Designing an antibody Fv against a ComN-like regulator

The chemical problem at this site is to satisfy charged and oily surfaces at once. The target's helices present a run of hydrophobic side chains with an arginine alongside, while a neighboring loop carries a pair of glutamates. A binder has to cover the hydrocarbon without stranding the charges.

Our target is the ComN-like post-transcriptional regulator from Lottiidibacillus patelloidae, possibly just one domain of it: MIKGGYMLEQNMAVWKERALPVITSKLEELHMLGYERATVDEIWKVVLKKRKKKTEEPLMHDLINDILRVTPTDYMNWLTTEAITNDDWMSTFEDFKKEN

We start from this antibody Fv: VH: DVQLQESGPSLVKPSQTLSLTCSVTGDSITSDQWSWIRKFPGNRLEYMGYVTLTGRAGYNPSLKSRISITRDTSKNQYYLDLNSVTTEDTATYYCANLNEAYWGQGTLVTVSA VL: DIVLTQSPATLSVTPGNSVSLSCRASQSVLIILHWYQQKSHESPRLLIKYASQLVSGIPSRFSGSGSGTDFTLSINSVETEDFGMYFCQQFLLGPITFGGGTKLEIK

Computed backbone of the complex, before any changes:
């Protein structure tokens, strides 16, 4: 039995390509709402984060619905989470220690 | 370069099980989702169900009590079993990968006494 | 289930003229709609994906438009090879469903 980890990575790239028109439509929506720095890759990563707990391989309509449900709030929450889990604050903390 | 070919009987008696095979070449059936679709006399298309990359199947609710879709990855084949057929199941049956728009040529199955 | 209603059921056209085929969904499917052609004794052939994207290798006289509930397949200057059945397919909601088809025939 193939587990979701391996299949998720390889098949999710194919699914990204298949759903690219839908991702692009969501991107244009976010750009119109003022999130002009949003990218296809970021929206895709938001979708993957929201699917993290799913153990089953995607069905096309489920994936499309996941993309369509991405909100500006979801995008902003993802950006905030990426900033916190990035080592940037650790670097800032270390820099602060050097000044003091 | 992906090809799908349906095979099985062209005539099935009422109350029997209709069994079809789809042989896939040019791609592994473990790499994608594969479907069965049928076209009735009068050109109405009906989506029947699918089997996924890991062998999980899903079915149109209209057929759920009668349909089974399975696969054999060593033969690169997947299968349709439709139980308790009636003359209303007379149709051309297609195997397909709808994500890539690959279709078999179709096989006409007639259900009659 | 999403019902896709295609009209007209039959469309007679003289080669060289242009036609439009309608597909209407019982509720919005956004742009998640494909168009297929099926000639006699052949399997369906994908023409248009996501309402408006022409599939590679399909002649440019085919085009698609619409979103939500109303969709149109247009054929500019119909050729004799274009006669046959045309189906729309949605895959946004519930089980995949197909329209009832439009038969394009010579006038």
């Amino acid at each position: 039995m193939i587990k979701g980890g391996y299949m998720l990575e390889q098949n999710m790239a194919v699914w990204k390509e298949r759903a690219l028109p839908v991702i692009t439509s969501k991107l244009e929506e976010l750009h119109m709402l003022g999130y002009e720095r949003a990218t296809v890759d970021e929206i895709w990563k938001v979708v993957l984060k929201k699917r993290k707990k799913k153990t089953e391989e995607p069905l096309m309509h489920d994936l499309i619905n996941d993309i369509l449900r991405v909100t500006p709030t979801d995008y902003m929450n993802w950006l905030t989470t990426e900033a916190i889990t990035n080592d940037d604050w650790m670097s800032t903390f270390e820099d602060f220690k050097k000044e003091n | 370069d992906v090809q799908l070919q349906e095979s099985g009987p062209s005539l099935v008696k009422p109350s029997q099980t209709l069994s079809l095979t789809c042989s896939v070449t040019g791609d592994s059936i473990t790499s994608d989702q594969w479907s069965w679709i049928r076209k009735f006399p009068g050109n109405r298309l009906e989506y029947m169900g699918y089997v996924t990359l890991t062998g999980r199947a899903g079915y149109n609710p209209s057929l759920k009590s009668r349909i089974s879709i399975t696969r054999d990855t060593s033969k690169n084949q997947y299968y349709l079993d439709l139980n308790s057929v009636t003359t209303e199941d007379t149709a051309t049956y297609y195997c397909a990968n709808l994500n890539e728009a690959y279709w078999g040529q179709g096989t006409l199955v007639t259900v009659s006494a | 289930d999403i019902v896709l209603t295609q009209s007209p059921a039959t469309l007679s056209v003289t080669p060289g003229n242009s036609v439009s085929l309608s597909c209407r969904a019982s509720q919005s499917v956004l742009i998640i709609l494909h168009w297929y052609q099926q000639k006699s004794h052949e399997s369906p052939r994908l023409l248009i994906k996501y309402a408006s994207q022409l599939v590679s290798g399909i002649p440019s006289r085919f085009s698609g438009s619409g979103s939500g509930t109303d969709f149109t397949l247009s054929i500019n200057s119909v050729e004799t090879e274009d006669f046959g059945m045309y189906f729309c397919q949605q895959f946004l909601l519930g089980p995949i469903t197909f329209g009832g088809g439009t038969k394009l025939e010579i006038k």

Every structure and outcome here comes from computation, and none from experiment. H: and L: mark the binder's heavy and light chains, and residues without a prefix belong to the target. Numbering runs sequentially along each chain. At the outset, the heavy chain meets Arg18 and the loop holding Glu56, Glu57 and Leu59, while the light chain covers Pro21, Val22, Met60, Ile64 and Leu68.

1. On the matter of H:Thr52Arg with H:Asn99Asp, predicted binding suffers badly against the starting design. H:Thr52 hydrogen-bonds to Glu57, and H:Asn99 rests against Trp15 and Arg18. Both new charges look complementary on paper, yet the model finds no reliable placement for the complex. We cannot tell which mutation is responsible, and we keep neither.

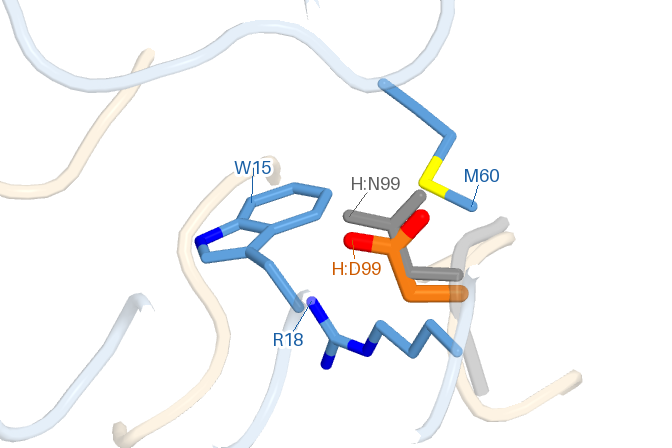
H:Asn99Asp, laid onto the earlier pose near Trp15, Arg18 and Met60, with the old side chain gray, the new one orange and target residues blue, as in all close-ups. Dashes in these pictures mark polar contacts in a single prediction; the discussion ignores those that don't recur across predictions.

2. What H:Thr54Asn does, basically, is cut predicted binding sharply. The threonine in CDR-H2 lies against Glu57 and hydrogen-bonds to it. Asparagine can donate hydrogen bonds too, but no dependable pose emerges, so polarity alone is apparently not enough.

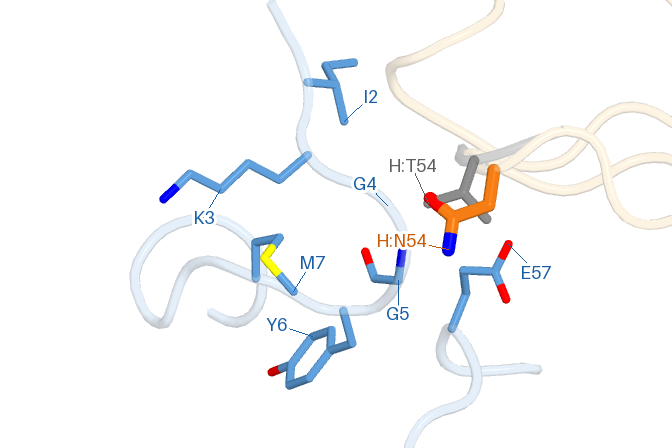
H:Thr54Asn, with Glu57 and the target's N-terminal stretch from Ile2 to Met7.

3. The binder with H:Arg56Lys is predicted to fall far short of the best design so far, still our starting one. This arginine forms salt bridges with Glu56 and Glu57 and hydrogen-bonds to the Glu57 backbone. With lysine, the binding geometry becomes uncertain. The charge is conserved, so the likely loss is the broad guanidinium group, which can engage several acceptors together.

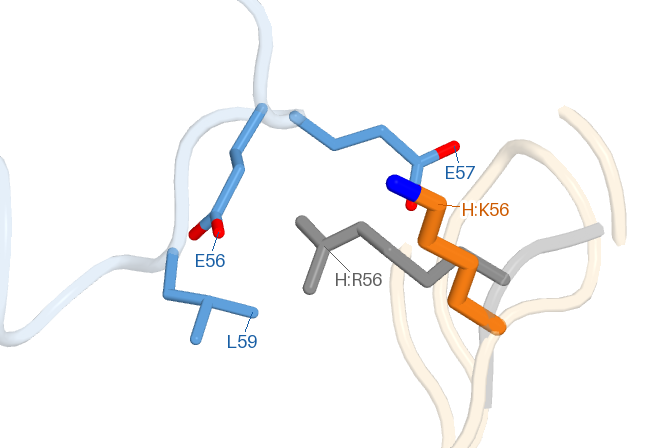
H:Arg56Lys beside Glu56, Glu57 and Leu59.

4. L:Ile32Leu leaves the binder's modelled hold on the target much looser. The isoleucine in CDR-L1 sits against Ile64, and its isomer yields no trustworthy complex. Size and hydrophobicity hardly change, which suggests that branching at the beta carbon matters to the fit.

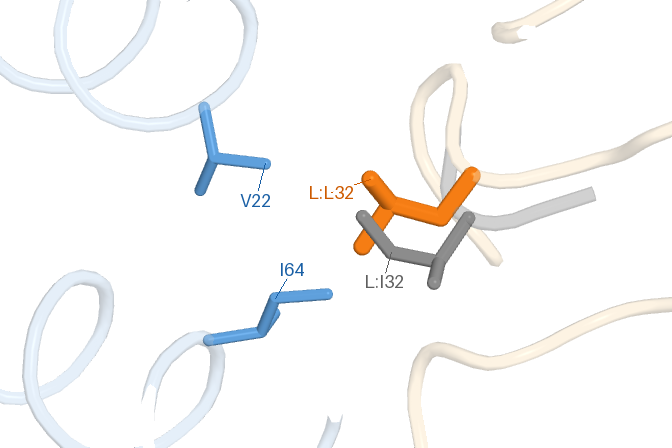
L:Ile32Leu near Val22 and Ile64.

5. In the variant with H:Thr52Ser and H:Glu100Lys, predicted recognition of the target is far poorer. The model cannot settle on a pose. Serine retains the hydroxyl that bonds to Glu57 but lacks threonine's methyl, while lysine puts a positive charge where H:Glu100 pairs with Arg18. Repulsion is a natural suspect, though this design does not separate the mutations.

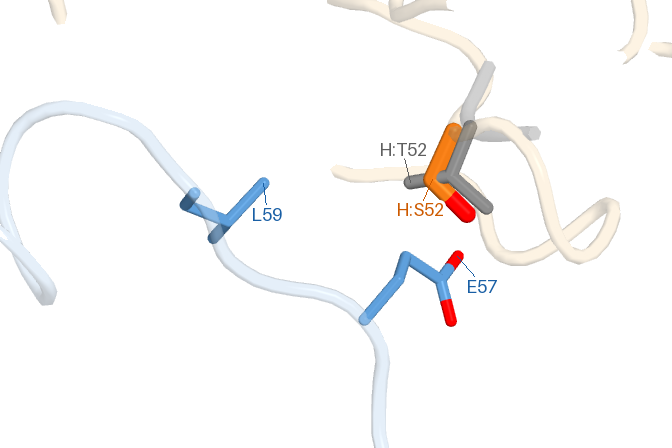
H:Thr52Ser, laid onto the earlier pose beside Glu57 and Leu59.

6. As for H:Glu100Phe with L:Phe91Tyr, computed binding suffers heavily. The first removes the carboxylate facing Arg18, and the second adds a hydroxyl to a ring nestled against Met60 and Ile64. Either could be costly, and with no credible pose we cannot divide the blame. The starting design remains our reference.

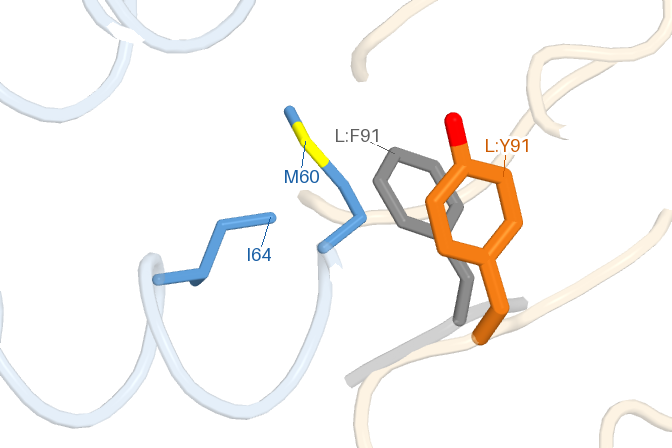
L:Phe91Tyr, laid onto the earlier pose next to Met60 and Ile64.

7. What L:Leu30Tyr does is boost predicted binding. Both the old and the new CDR-L1 side chain lean on Leu68. Since the partner is unchanged, the gain may come from a broad ring covering that leucine more fully. We carry this mutation forward.

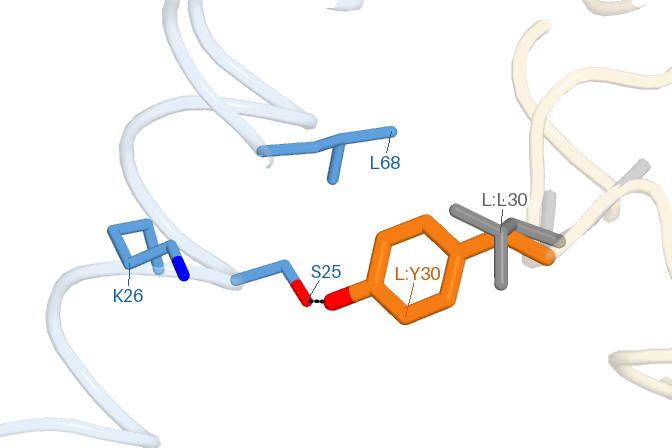
L:Leu30Tyr with Ser25, Lys26 and Leu68.

8. The binder with H:Thr54Arg and L:Gln53Tyr is expected to outbind the best design so far. The arginine gives up threonine's hydrogen bond to Glu57 but still lies against that residue and reaches Met7, with no salt bridge evident. In CDR-L2, tyrosine takes over glutamine's contact with Pro21, and aromatic rings often sit well on proline. Neither mutation can claim the gain alone, and both stay.

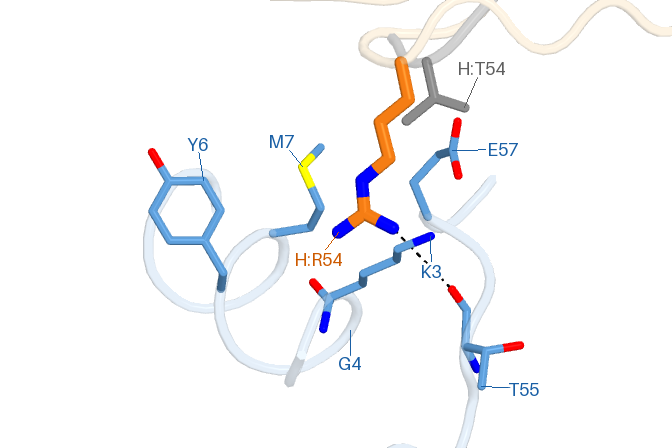
H:Thr54Arg among target residues including Tyr6, Met7, Thr55 and Glu57.

9. H:Leu53Gly leaves the predicted hold on the target tighter. By now the leucine only grazes Met7, Asn11 and Glu57, and glycine makes no lasting contact. The changes appear elsewhere: H:Thr52 and H:Arg54 let go of Glu57, H:Gln33 settles against Leu59, and H:Asp32 gains a backbone hydrogen bond with Glu57, despite bringing like charges close. Removing the side chain plausibly lets the heavy chain reseat against the target loop. This becomes the best design so far.

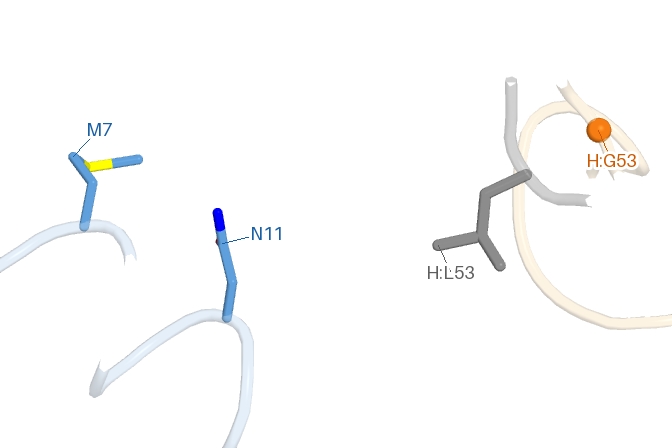
H:Leu53Gly near Met7 and Asn11.

10. In the L:Tyr50Trp variant, modelled recognition is much poorer. This CDR-L2 tyrosine does two jobs, hydrogen-bonding to the Arg18 backbone while touching Pro21, Val22 and Ile64. Tryptophan keeps Pro21 and Ile64 but loses Val22 and the hydrogen bond. A larger ring seems a poor exchange for a well-placed hydroxyl.

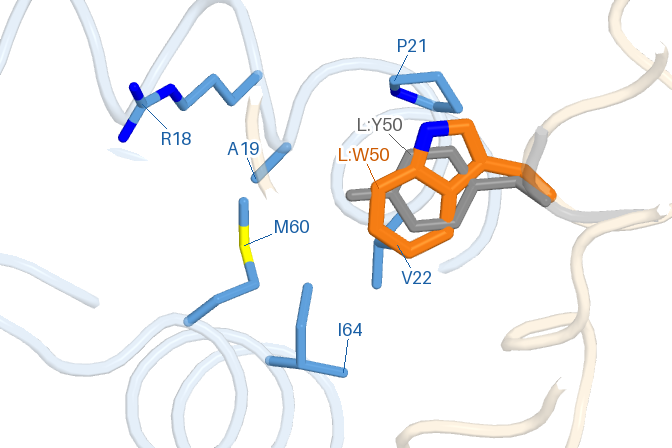
L:Tyr50Trp among target residues including Arg18, Pro21, Val22 and Ile64.

11. On the matter of L:Ile32Val, predicted binding is essentially unaffected. Isoleucine now touches both Val22 and Ile64, whereas valine reaches only Ile64. Perhaps in compensation, L:Ile31 meets Pro21 and H:Arg56 hydrogen-bonds to the Glu57 backbone. Valine is beta-branched, so this fits our reading of the leucine result. With nothing gained, we keep isoleucine.

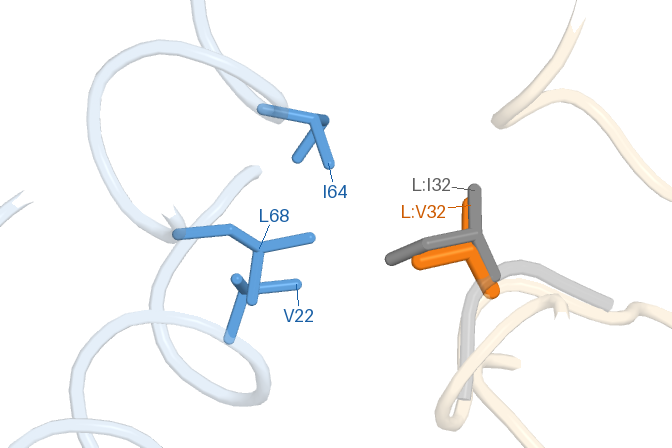
L:Ile32Val with Val22, Ile64 and Leu68.

12. What H:Gln33Ala and H:Asn99Met do together is greatly reduce computed binding. H:Gln33 lies on Leu59 and hydrogen-bonds to the Met60 backbone, while H:Asn99 fits against Arg18 and Met60. Alanine cannot make that side-chain bond, and methionine replaces a compact amide with a longer nonpolar chain. No convincing pose results, and the individual costs remain unknown.

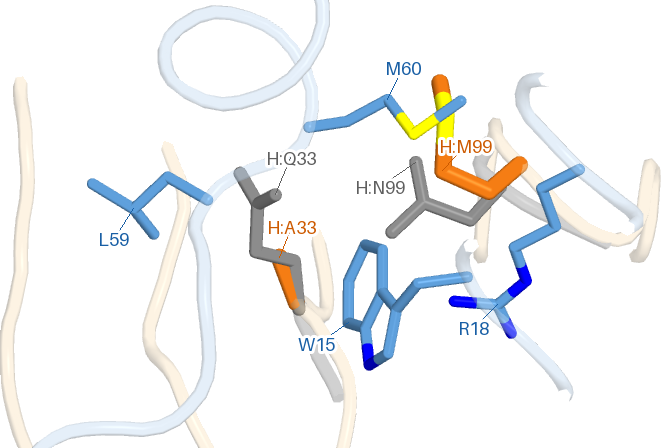
H:Asn99Met and H:Gln33Ala, laid onto the earlier pose with Trp15, Arg18, Leu59 and Met60.

13. The binder with H:Thr52Lys is predicted to underperform the best design so far by a wide margin. The threonine now merely brushes Leu59, so lost contacts hardly explain why the pose becomes unreliable. Perhaps it supports the shape of CDR-H2. Arginine and serine here also accompanied large losses, although each came with a second mutation.

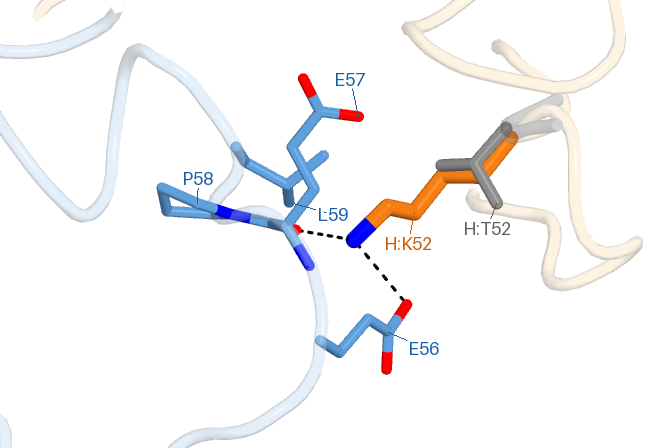
H:Thr52Lys beside the target loop from Glu56 to Leu59.

14. L:Tyr50His leaves the expected hold far looser, with no well-defined complex. Histidine is smaller and more polar, and probably cannot both reach the Arg18 backbone and cover Pro21, Val22 and Ile64. Taken with tryptophan, it suggests that this spot is particular about tyrosine's length and shape.

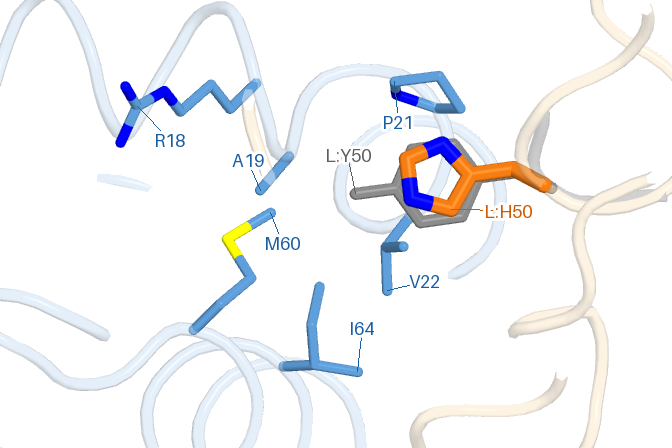
L:Tyr50His, laid onto the earlier pose near Arg18, Pro21, Val22 and Ile64.

15. In the H:Glu100Tyr variant, predicted recognition is poorer. Tyrosine still lies against Arg18, but the salt bridge from CDR-H3 is gone. L:Phe91 also loses Met60, while L:Ile31 picks up Pro21. The arginine seems to prefer a countercharge to a ring, consistent with the losses in the paired designs carrying lysine or phenylalanine here.

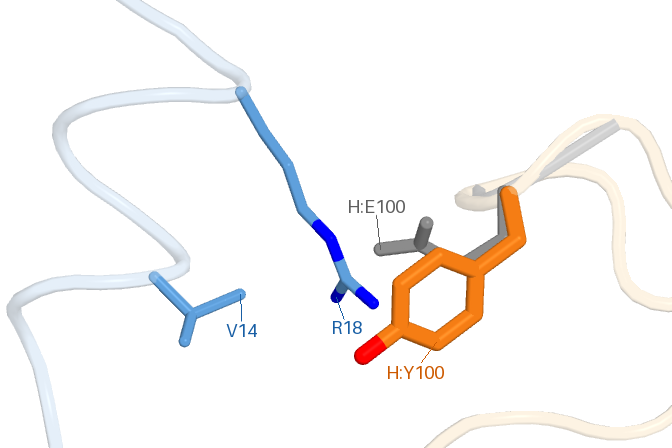
H:Glu100Tyr near Val14 and Arg18.

16. When it comes to L:Leu92Phe, modelled binding suffers. With leucine, this CDR-L3 position makes a backbone hydrogen bond with Asn65. With phenylalanine, that bond disappears and a contact with Leu68 appears. A side chain can evidently matter to a backbone interaction, perhaps by shifting the loop, and the new contact does not seem to repay the loss.

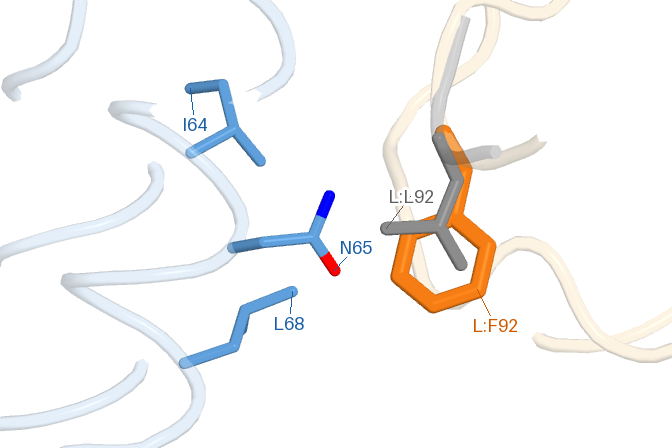
L:Leu92Phe with Ile64, Asn65 and Leu68.

17. What L:Phe91Ser with L:Leu93Thr does is lower predicted binding steeply. L:Phe91 covers Met60, while L:Leu93 has no persistent partner on the target. Both replacements only skim His61, and L:Tyr50 loses Ile64. Uncovering Met60 is the likelier cause, but the serine is not tested alone.

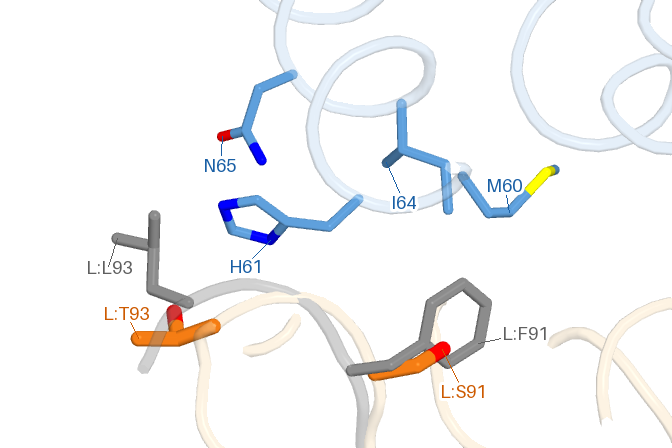
L:Phe91Ser and L:Leu93Thr with Met60, His61, Ile64 and Asn65.

18. The binder with L:Phe91Tyr, this time on its own, is computed to underperform the best design so far. Tyrosine retains the Met60 contact and adds Ile64, so the contacts alone do not explain the decline. One possibility is that its hydroxyl sheds water in these oily surroundings without finding a hydrogen-bond partner. Phenylalanine stays.

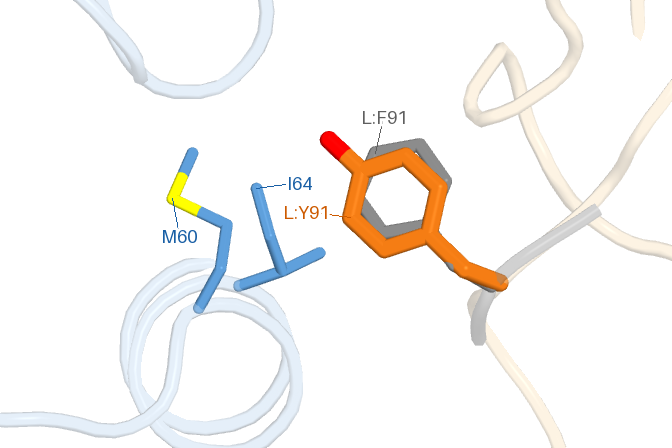
L:Phe91Tyr next to Met60 and Ile64.

The overall best is design 9, which carries L:Leu30Tyr, L:Gln53Tyr, H:Thr54Arg and H:Leu53Gly. It is predicted to bind far better than the start, with a confidently modelled interface.

Its sequence is: VH: DVQLQESGPSLVKPSQTLSLTCSVTGDSITSDQWSWIRKFPGNRLEYMGYVTGRGRAGYNPSLKSRISITRDTSKNQYYLDLNSVTTEDTATYYCANLNEAYWGQGTLVTVSA VL: DIVLTQSPATLSVTPGNSVSLSCRASQSVYIILHWYQQKSHESPRLLIKYASYLVSGIPSRFSGSGSGTDFTLSINSVETEDFGMYFCQQFLLGPITFGGGTKLEIK

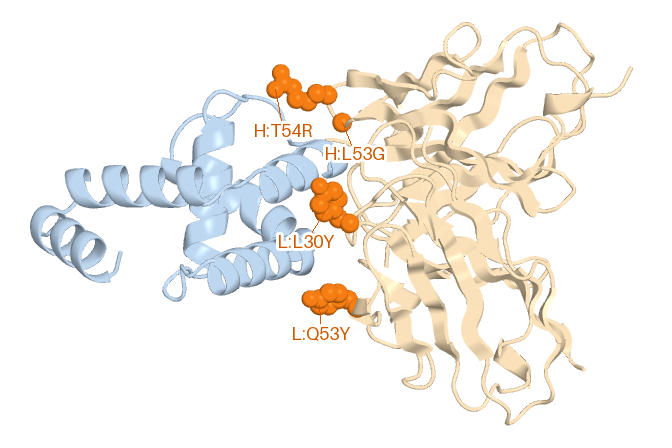
The whole final complex, with the target pale blue, the binder pale orange and side chains that differ from the start as orange spheres.

So what does this target want? On its hydrophobic face, the predictions favor closely fitted side chains: tyrosine at L:30 over Leu68, a beta-branched isoleucine or valine at L:32 against Ile64, and phenylalanine at L:91 on Met60. At L:50 they favor tyrosine, which joins hydrophobic coverage to a hydrogen bond with the Arg18 backbone. Leucine at L:92 preserves the backbone bond with Asn65. Tyrosine at L:53 sits on Pro21, though its benefit is seen only together with H:Arg54.

On the polar side, the predictions favor carboxylates for Arg18, supplied by H:Asp32 and H:Glu100, with H:Asn99 packed alongside. H:Gln33 bonds to the Met60 backbone and joins H:Tyr50 and H:Arg56 around Leu59. In CDR-H2 they favor glycine at H:53 and keeping H:Thr52 and H:Arg56, although the arginine's early salt bridges are absent from the final model.

They argue against removing the charge at H:100, making L:91 more polar, swapping L:Tyr50 for tryptophan or histidine, and adding a long cation at H:52 merely because glutamates are near. Nor is a conservative mutation necessarily safe: arginine to lysine at H:56 and isoleucine to leucine at L:32 both bring large predicted losses.